# Mutating an antibody Fv against a DUF4160 domain-containing protein

Target, a DUF4160 domain-containing protein from Bacteroidota: MPTILKINGYRFFFYSNDHLPKHILVEKSGKAAKFLLDPIELISTKNFSAPELREIRILIQENIKSLTKSWDEYFN

Starting Fv: VH: QVQLVQSGAEVKKPGASVKVSCKAFGYTFTEYSIHWVRQAPGQGLEWVGWIDPDNGDTRYAQKFQGRVTMTRDTSISTAYMELSRLRSDDTAVYYCARDGPDFDDGFDSWGQGTMVTVSS VL: DIQMTQSPSSVSASVGDRVTIACQASQYILDYLNWYQQRPGKAPQLLIYKASSLASGVPSRFSGSGSGTDFTLTINSLQPEDFATYYCQQLYGKTITFGGGTKLEIK

This is the structural model for those sequences.
């Protein structure tokens, strides 16, 4: 599970390709979330607060091109 | 039932600091983030920042970075906002507000407000 | 920062009237737009979240619409308790910002 991006204590990584739309996982200190990359959408979360999830969404938006490229390189 | 109760009005001189408290009732304090919003007399609403009461993480609006400190005491379900190096344009009512349970909700509960007056 | 522009800044209306209040964002914010009501001397209260969803306990005469940059709050059949100032708020950007407010006054 390689780290793709680490910002503000959030670790962004890929876990598996289940033939699902492109997605990314994020963790911090026992908190976790999963987002689709296109469109950017929260799939599930554990223990992240609302402002943390907004911050994570913004970080995904700011890095969407590089995250999408990394997905394609990792799974294709 | 959910209630946020703030400390009383403050009168300060320029250059001083003020610390406003916000005590939570009717819910589990550590489960919801607290925002601080101010309103100058006759003016609109201005976001100051938020605190995560569980771990103490904070984010501040850039305008206040370096002058504001948000803290909490989980043992008494209380959040604090301290604003330093006060100037006359910091005169405002300061509100605490609870973020909603879902990430796209609004601020679903507000304190009654604390008037802070900064004058010579 | 994302600037929120409300119009009109004030409106005069009668009980029973239908009123609309506009809010425009300086950039695309999807539907991350909330509305608050503030009665004189009171704290704001959440009215609408995510552009169109009514907060708990809010009467059905209130409705919100819009997405992207242009949003509208509508009050059907004004009641005496609806005379207040209304604020929009965006939750899309890093800095949370509010509109300048629309004061709804009794005619």

The site centres on a target helix that offers nonpolar surface at A50, P51, L53 and I58 among the charged E52, R54, E55, R57 and E62. Nearby strands contribute K28, K31 and L42. Binder residues always carry VH or VL here, and unprefixed residues are the target's. Numbering is sequential along each chain.

At the start, VH S33, VH W50 and VH D99 surround P51. VH D99 also forms a salt bridge with R54, against which VH F103 and VL L91 rest. CDR-H2 pairs charges with K28, K31 and E55, while VL follows the helix out to E62.

All structures and outcomes are computed, so statements about binding reflect predicted interface quality, untested by experiment. Each mutant is built on and compared with the incumbent, the best design so far.

## VH D57->E + VL L91->E

This mutant is predicted to bind far less avidly than the starting design. VH D57 pairs with K28, while VL L91 lies against R54 and makes a backbone hydrogen bond with R57. The first mutation lengthens an acid, and the second puts charge into a packing position. The latter looks more disruptive, but the mutant has no reliable pose in which to check.

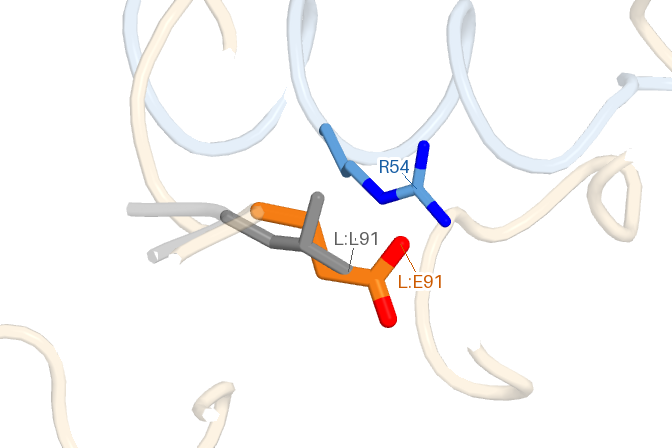
VL L91->E beside R54, overlaid on the incumbent's pose, with the old side chain gray, the new one orange and the target blue. Dashes in these pictures mark polar contacts in a single prediction; only those that persist from model to model count as bonds in the text.

## VH S33->R + VL L91->H

This pair brings a large predicted loss of affinity. In the incumbent, the small VH S33 sits against P51, where arginine may simply not fit. Histidine also replaces the aliphatic surface that VL L91 offers R54 with a polar ring. The Fv cannot be placed with confidence, and either mutation could be responsible.

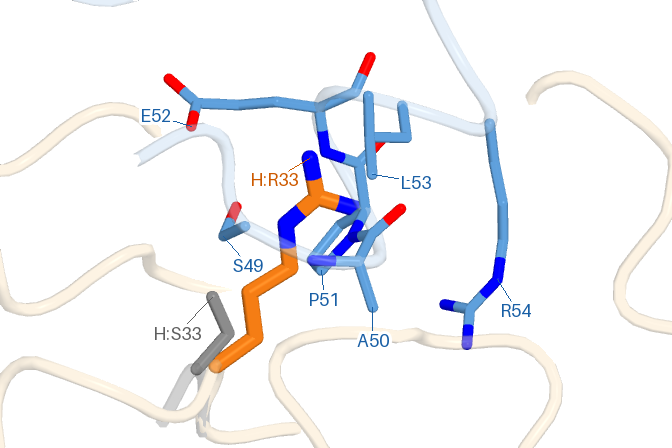
VH S33->R, overlaid on the incumbent's pose, with target residues S49 through R54.

## VH N55->D + VL K94->Y

With these mutations, the modelled complex seems more tightly bound, and both are carried forward. VH N55 only grazes K31, whereas the aspartate forms a salt bridge with it, albeit close to the like-charged E52.

VL K94 touches I58 and pairs with E62. Tyrosine gives up that salt bridge but hydrogen-bonds to E62 and spreads across E55, I58 and E62. VH S33 also gains a hydrogen bond to S49. The new charge pair and the broader packing are both plausible contributors.

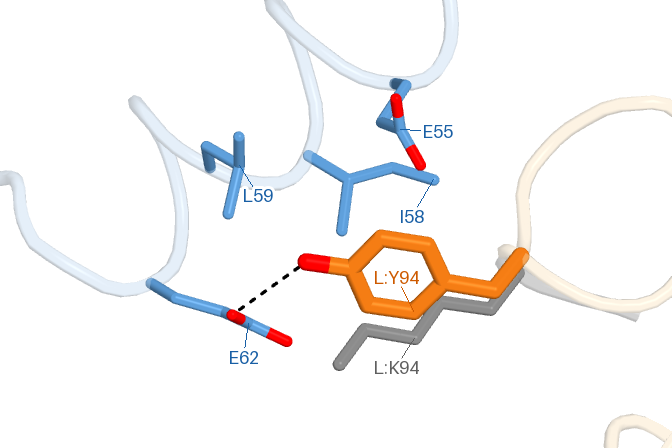
VL K94->Y with E55, I58, L59 and E62.

## VH D99->E + VH F103->R

Bearing these substitutions, the Fv is expected to bind with about unchanged strength, so the incumbent stays. VH E99 preserves the R54 salt bridge and lies against A50 and P51. VH F103 covers L42, A50, L53 and R54, but the arginine merely brushes L42 and A50. Either the ring's packing is dispensable or the glutamate compensates for its loss.

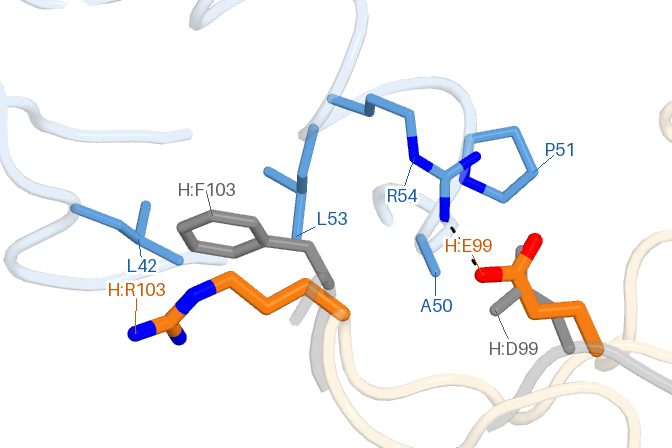
VH D99->E + VH F103->R with L42, A50, P51, L53 and R54.

## VH H35->Y + VL L91->I

Predicted affinity is far lower than the incumbent's. VH H35 sits just within reach of P51 and R54, so a larger ring might crowd the site. Isoleucine keeps VL 91 hydrophobic but branches nearer the backbone, which could spoil its fit against R54. No dependable pose emerges to distinguish these possibilities.

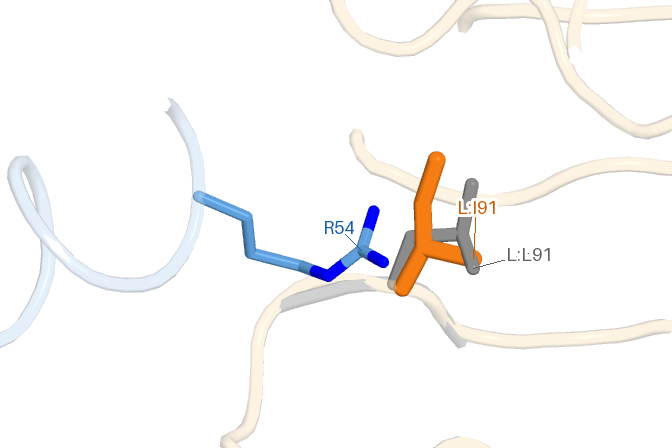
VL L91->I beside R54.

## VH P101->Q + VL L30->K

This mutant is predicted to bind more avidly and becomes the incumbent. VH P101 has no persistent target contact, and the glutamine only skims A50 and L53. VL 30 makes no steady contact as either leucine or lysine, and VH F103 loses its packing against A50. The contacts do not explain the gain, though removing a proline may let CDR-H3 settle differently.

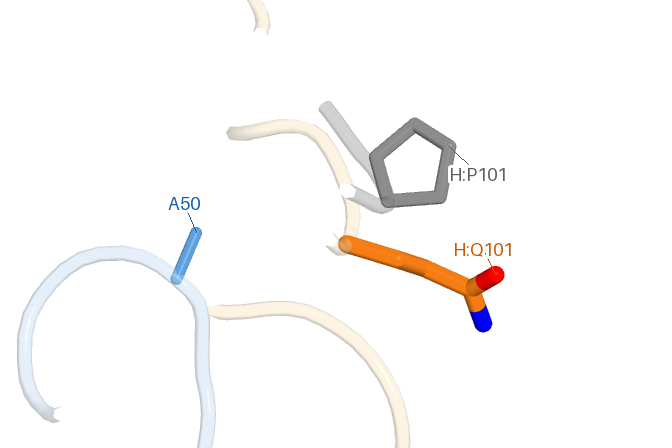
VH P101->Q near A50.

## VH W50->R + VH D99->W + VH Q101->V

The result is a large loss in predicted affinity, with no trustworthy pose. The mutations remove the VH W50 ring from P51, the VH D99 acid from R54, and the lightly engaged glutamine. Putting charge beside a nonpolar proline and bulk in place of a salt bridge could each be costly.

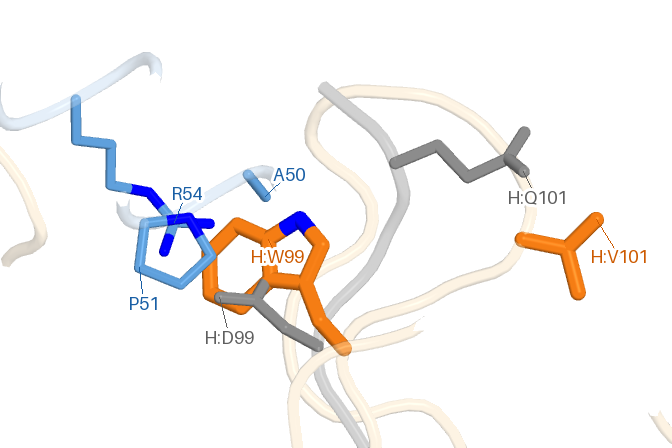
VH D99->W + VH Q101->V, overlaid on the incumbent's pose, with A50, P51 and R54.

## VH W50->N + VH D99->L

With this pair, the computed complex seems far more loosely bound, and its geometry is uncertain. Asparagine offers P51 much less surface than tryptophan, and leucine, though close to aspartate in size, cannot pair with R54. Very different replacements at these positions have now fared alike, which suggests that the cost lies in what is removed.

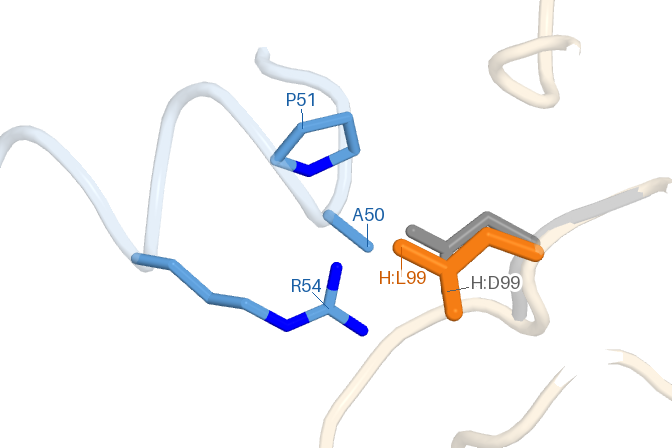
VH D99->L, overlaid on the incumbent's pose, with A50, P51 and R54.

## VL Y92->D + VL Y94->F

Carrying these mutations, the Fv is predicted to bind about as strongly as the incumbent, which stays. VL 92 exchanges a backbone hydrogen bond with R57 for a salt bridge to it. Lacking the hydroxyl, VL F94 loses the hydrogen bond to E62 and rests against E55, I58 and L59. The exchanges may each be neutral, or they may cancel.

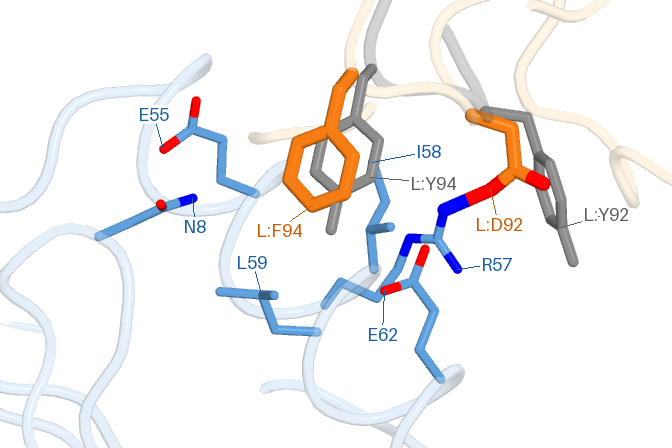
VL Y92->D + VL Y94->F with E55, R57, I58, L59 and E62.

## VH R59->E + VL Y92->F + VL Y94->N

Against the incumbent, computed affinity is much lower, and no pose is convincing. VH R59 forms a salt bridge with E55, so reversing its charge would set acid against acid. Asparagine at VL 94 removes the ring covering I58 and E62. Both look more serious than losing the hydroxyl of VL Y92, whose bond to R57 is a backbone one, but the effects cannot be separated.

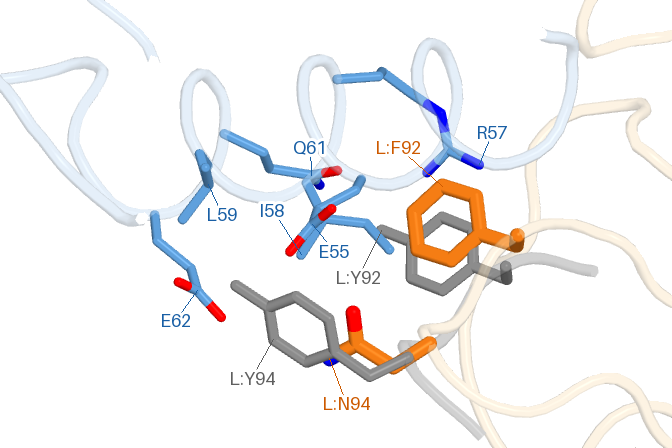
VL Y92->F + VL Y94->N with E55, R57, I58, L59, Q61 and E62.

## VH D105->F + VL Y32->F + VL Y94->W

This mutant is expected to bind about as well as the incumbent and is not kept. VH F105 retains the backbone hydrogen bond to R54, and VL F32 still leans on R57, so neither the original acid nor the hydroxyl appears essential. VL W94 keeps the I58 and E62 contacts, with its ring NH able to act as hydrogen-bond donor, and extends to E55 and L59.

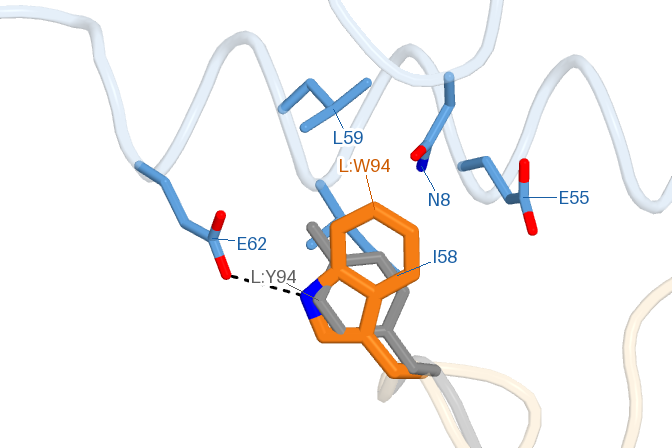
VL Y94->W with N8, E55, I58, L59 and E62.

## VH D99->Q + VL Y92->F

Here predicted affinity takes a large loss. VH Q99 still touches A50 but gives up P51 and the R54 salt bridge, while VL F92 keeps the backbone bond to R57. VH F103 and VH D105 lose their backbone bonds to R54, and VH S33 lets go of S49.

New contacts, from VL G93 and VL I96 to R54 and from VH F103 to R57, do not make up the difference. The missing charge at VH 99 is the likelier cause, since the similarly sized glutamate preserves the salt bridge.

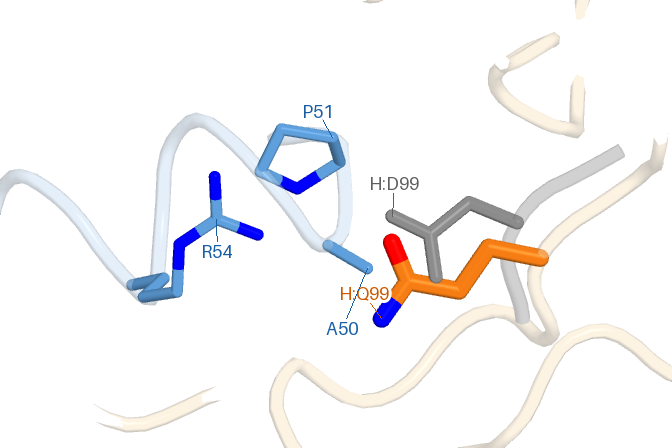
VH D99->Q with A50, P51 and R54.

## VH S33->G + VL Y92->V

With these changes, the modelled complex seems more loosely bound. Glycine loses the serine's hydrogen bond to S49 and most of its contact with P51. VL V92 hardly reaches R57 and I58, and the backbone bond to R57 disappears, perhaps because the branched side chain shifts the loop. Both positions lose contact, so both may contribute.

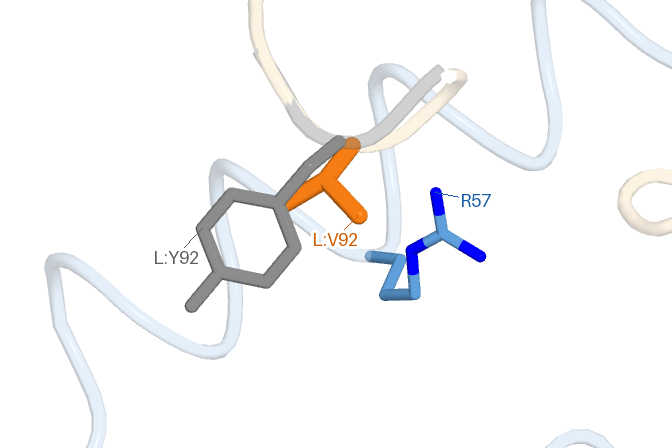
VL Y92->V beside R57.

## VH F103->R + VL Y94->L

Bearing this pair, the Fv is predicted to bind far less strongly. VH R103 lies against L42 and A50 but leaves L53 and R54, and the backbone bonds from VH 103 and VH 105 to R54 go too. VL L94 contacts E55 and I58 but loses E62.

The same arginine is tolerated alongside VH D99->E. That points to the loss of the VL 94 ring, or to arginine needing the longer acid at VH 99, although the incumbent has also changed since then.

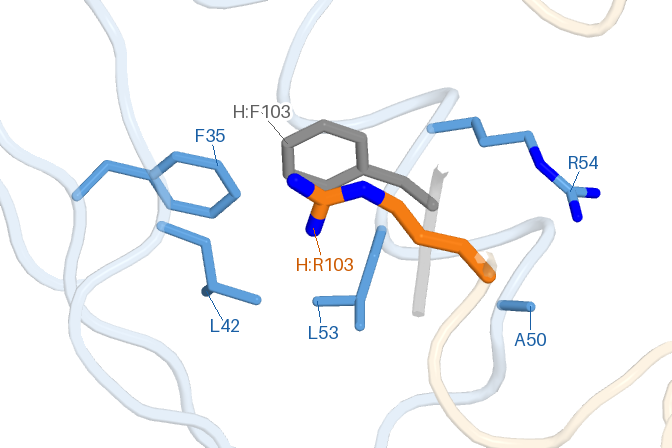
VH F103->R with target residues F35, L42, A50, L53 and R54.

## VH D52->L + VH D99->E + VH F103->H

Predicted affinity is higher, and this mutant becomes the incumbent. VH D52 pairs with K31 but sits near E52. Leucine removes that like-charge encounter and nestles against P51 and E52, while VH D54 picks up a salt bridge to K31. VH E99 maintains the contacts with A50, P51 and R54.

VH H103 rests only on A50, giving up the phenylalanine's contacts, and the hydrogen bonds from VH S33 to S49 and from VH D105 to R54 are lost. Replacing repulsion with packing at VH 52 is an attractive explanation for the net gain, but no mutant isolates it.

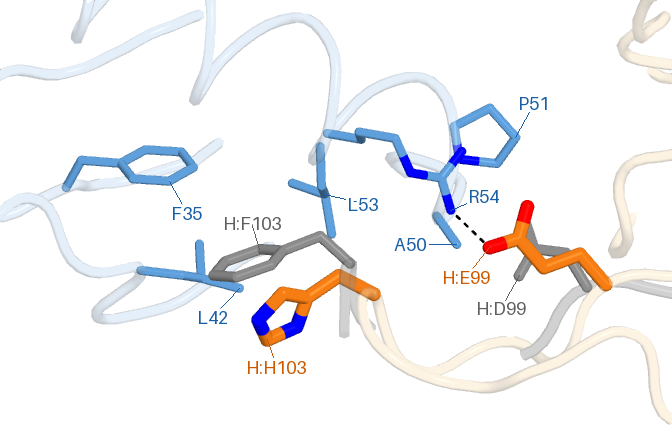
VH D99->E + VH F103->H with target residues F35, L42, A50, P51, L53 and R54.

## VH S33->A + VH R59->Q

This mutant is expected to bind less avidly, so the incumbent stands. Alanine preserves the contact with P51, but VH Q59 loses the E55 salt bridge and finds no steady partner. VH D57 also parts from K28, VH E99 leaves P51, and VL Y94 loses its hydrogen bond to E62. The arginine may therefore help position the wider interface, despite its proximity to K28.

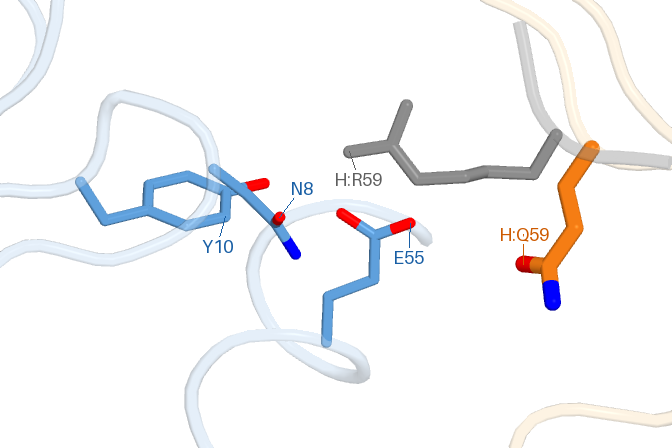
VH R59->Q with N8, Y10 and E55.

## The resulting Fv and what the target wants

The best design of the run: VH: QVQLVQSGAEVKKPGASVKVSCKAFGYTFTEYSIHWVRQAPGQGLEWVGWILPDDGDTRYAQKFQGRVTMTRDTSISTAYMELSRLRSDDTAVYYCAREGQDHDDGFDSWGQGTMVTVSS VL: DIQMTQSPSSVSASVGDRVTIACQASQYIKDYLNWYQQRPGKAPQLLIYKASSLASGVPSRFSGSGSGTDFTLTINSLQPEDFATYYCQQLYGYTITFGGGTKLEIK

It carries VH D52->L + VH N55->D + VH D99->E + VH P101->Q + VH F103->H + VL L30->K + VL K94->Y. Its interface is confidently modelled, and it is predicted to bind far better than the starting Fv.

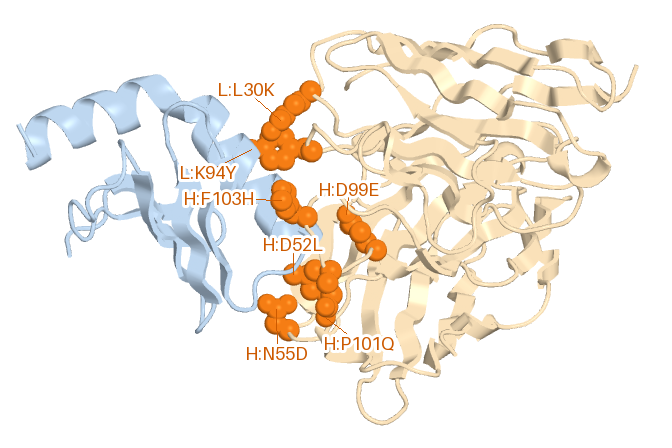
The whole final complex, with the target pale blue, the binder pale orange and side chains that differ from the start as orange spheres.

Because mutations always come in groups, individual preferences are inferences. At the centre, the predictions favor aspartate or glutamate at VH 99 to pair with R54, and leucine at VL 91 alongside. Around P51 they favor a small serine at VH 33, tryptophan at VH 50 and leucine at VH 52. On the flanks, they favor acids at VH 54, VH 55 and VH 57 facing K31 and K28, arginine at VH 59 facing E55, and an aromatic ring at VL 94 over I58.

There is some latitude at VH 103 and VH 105, and near R57, where VL 32 accepts tyrosine or phenylalanine and VL 92 tyrosine or aspartate. The predictions argue against removing the charge at VH 99 or VH 59, enlarging VH 33 or VH 35, stripping the ring from VH 50 or VL 94, and replacing VL L91, even with isoleucine.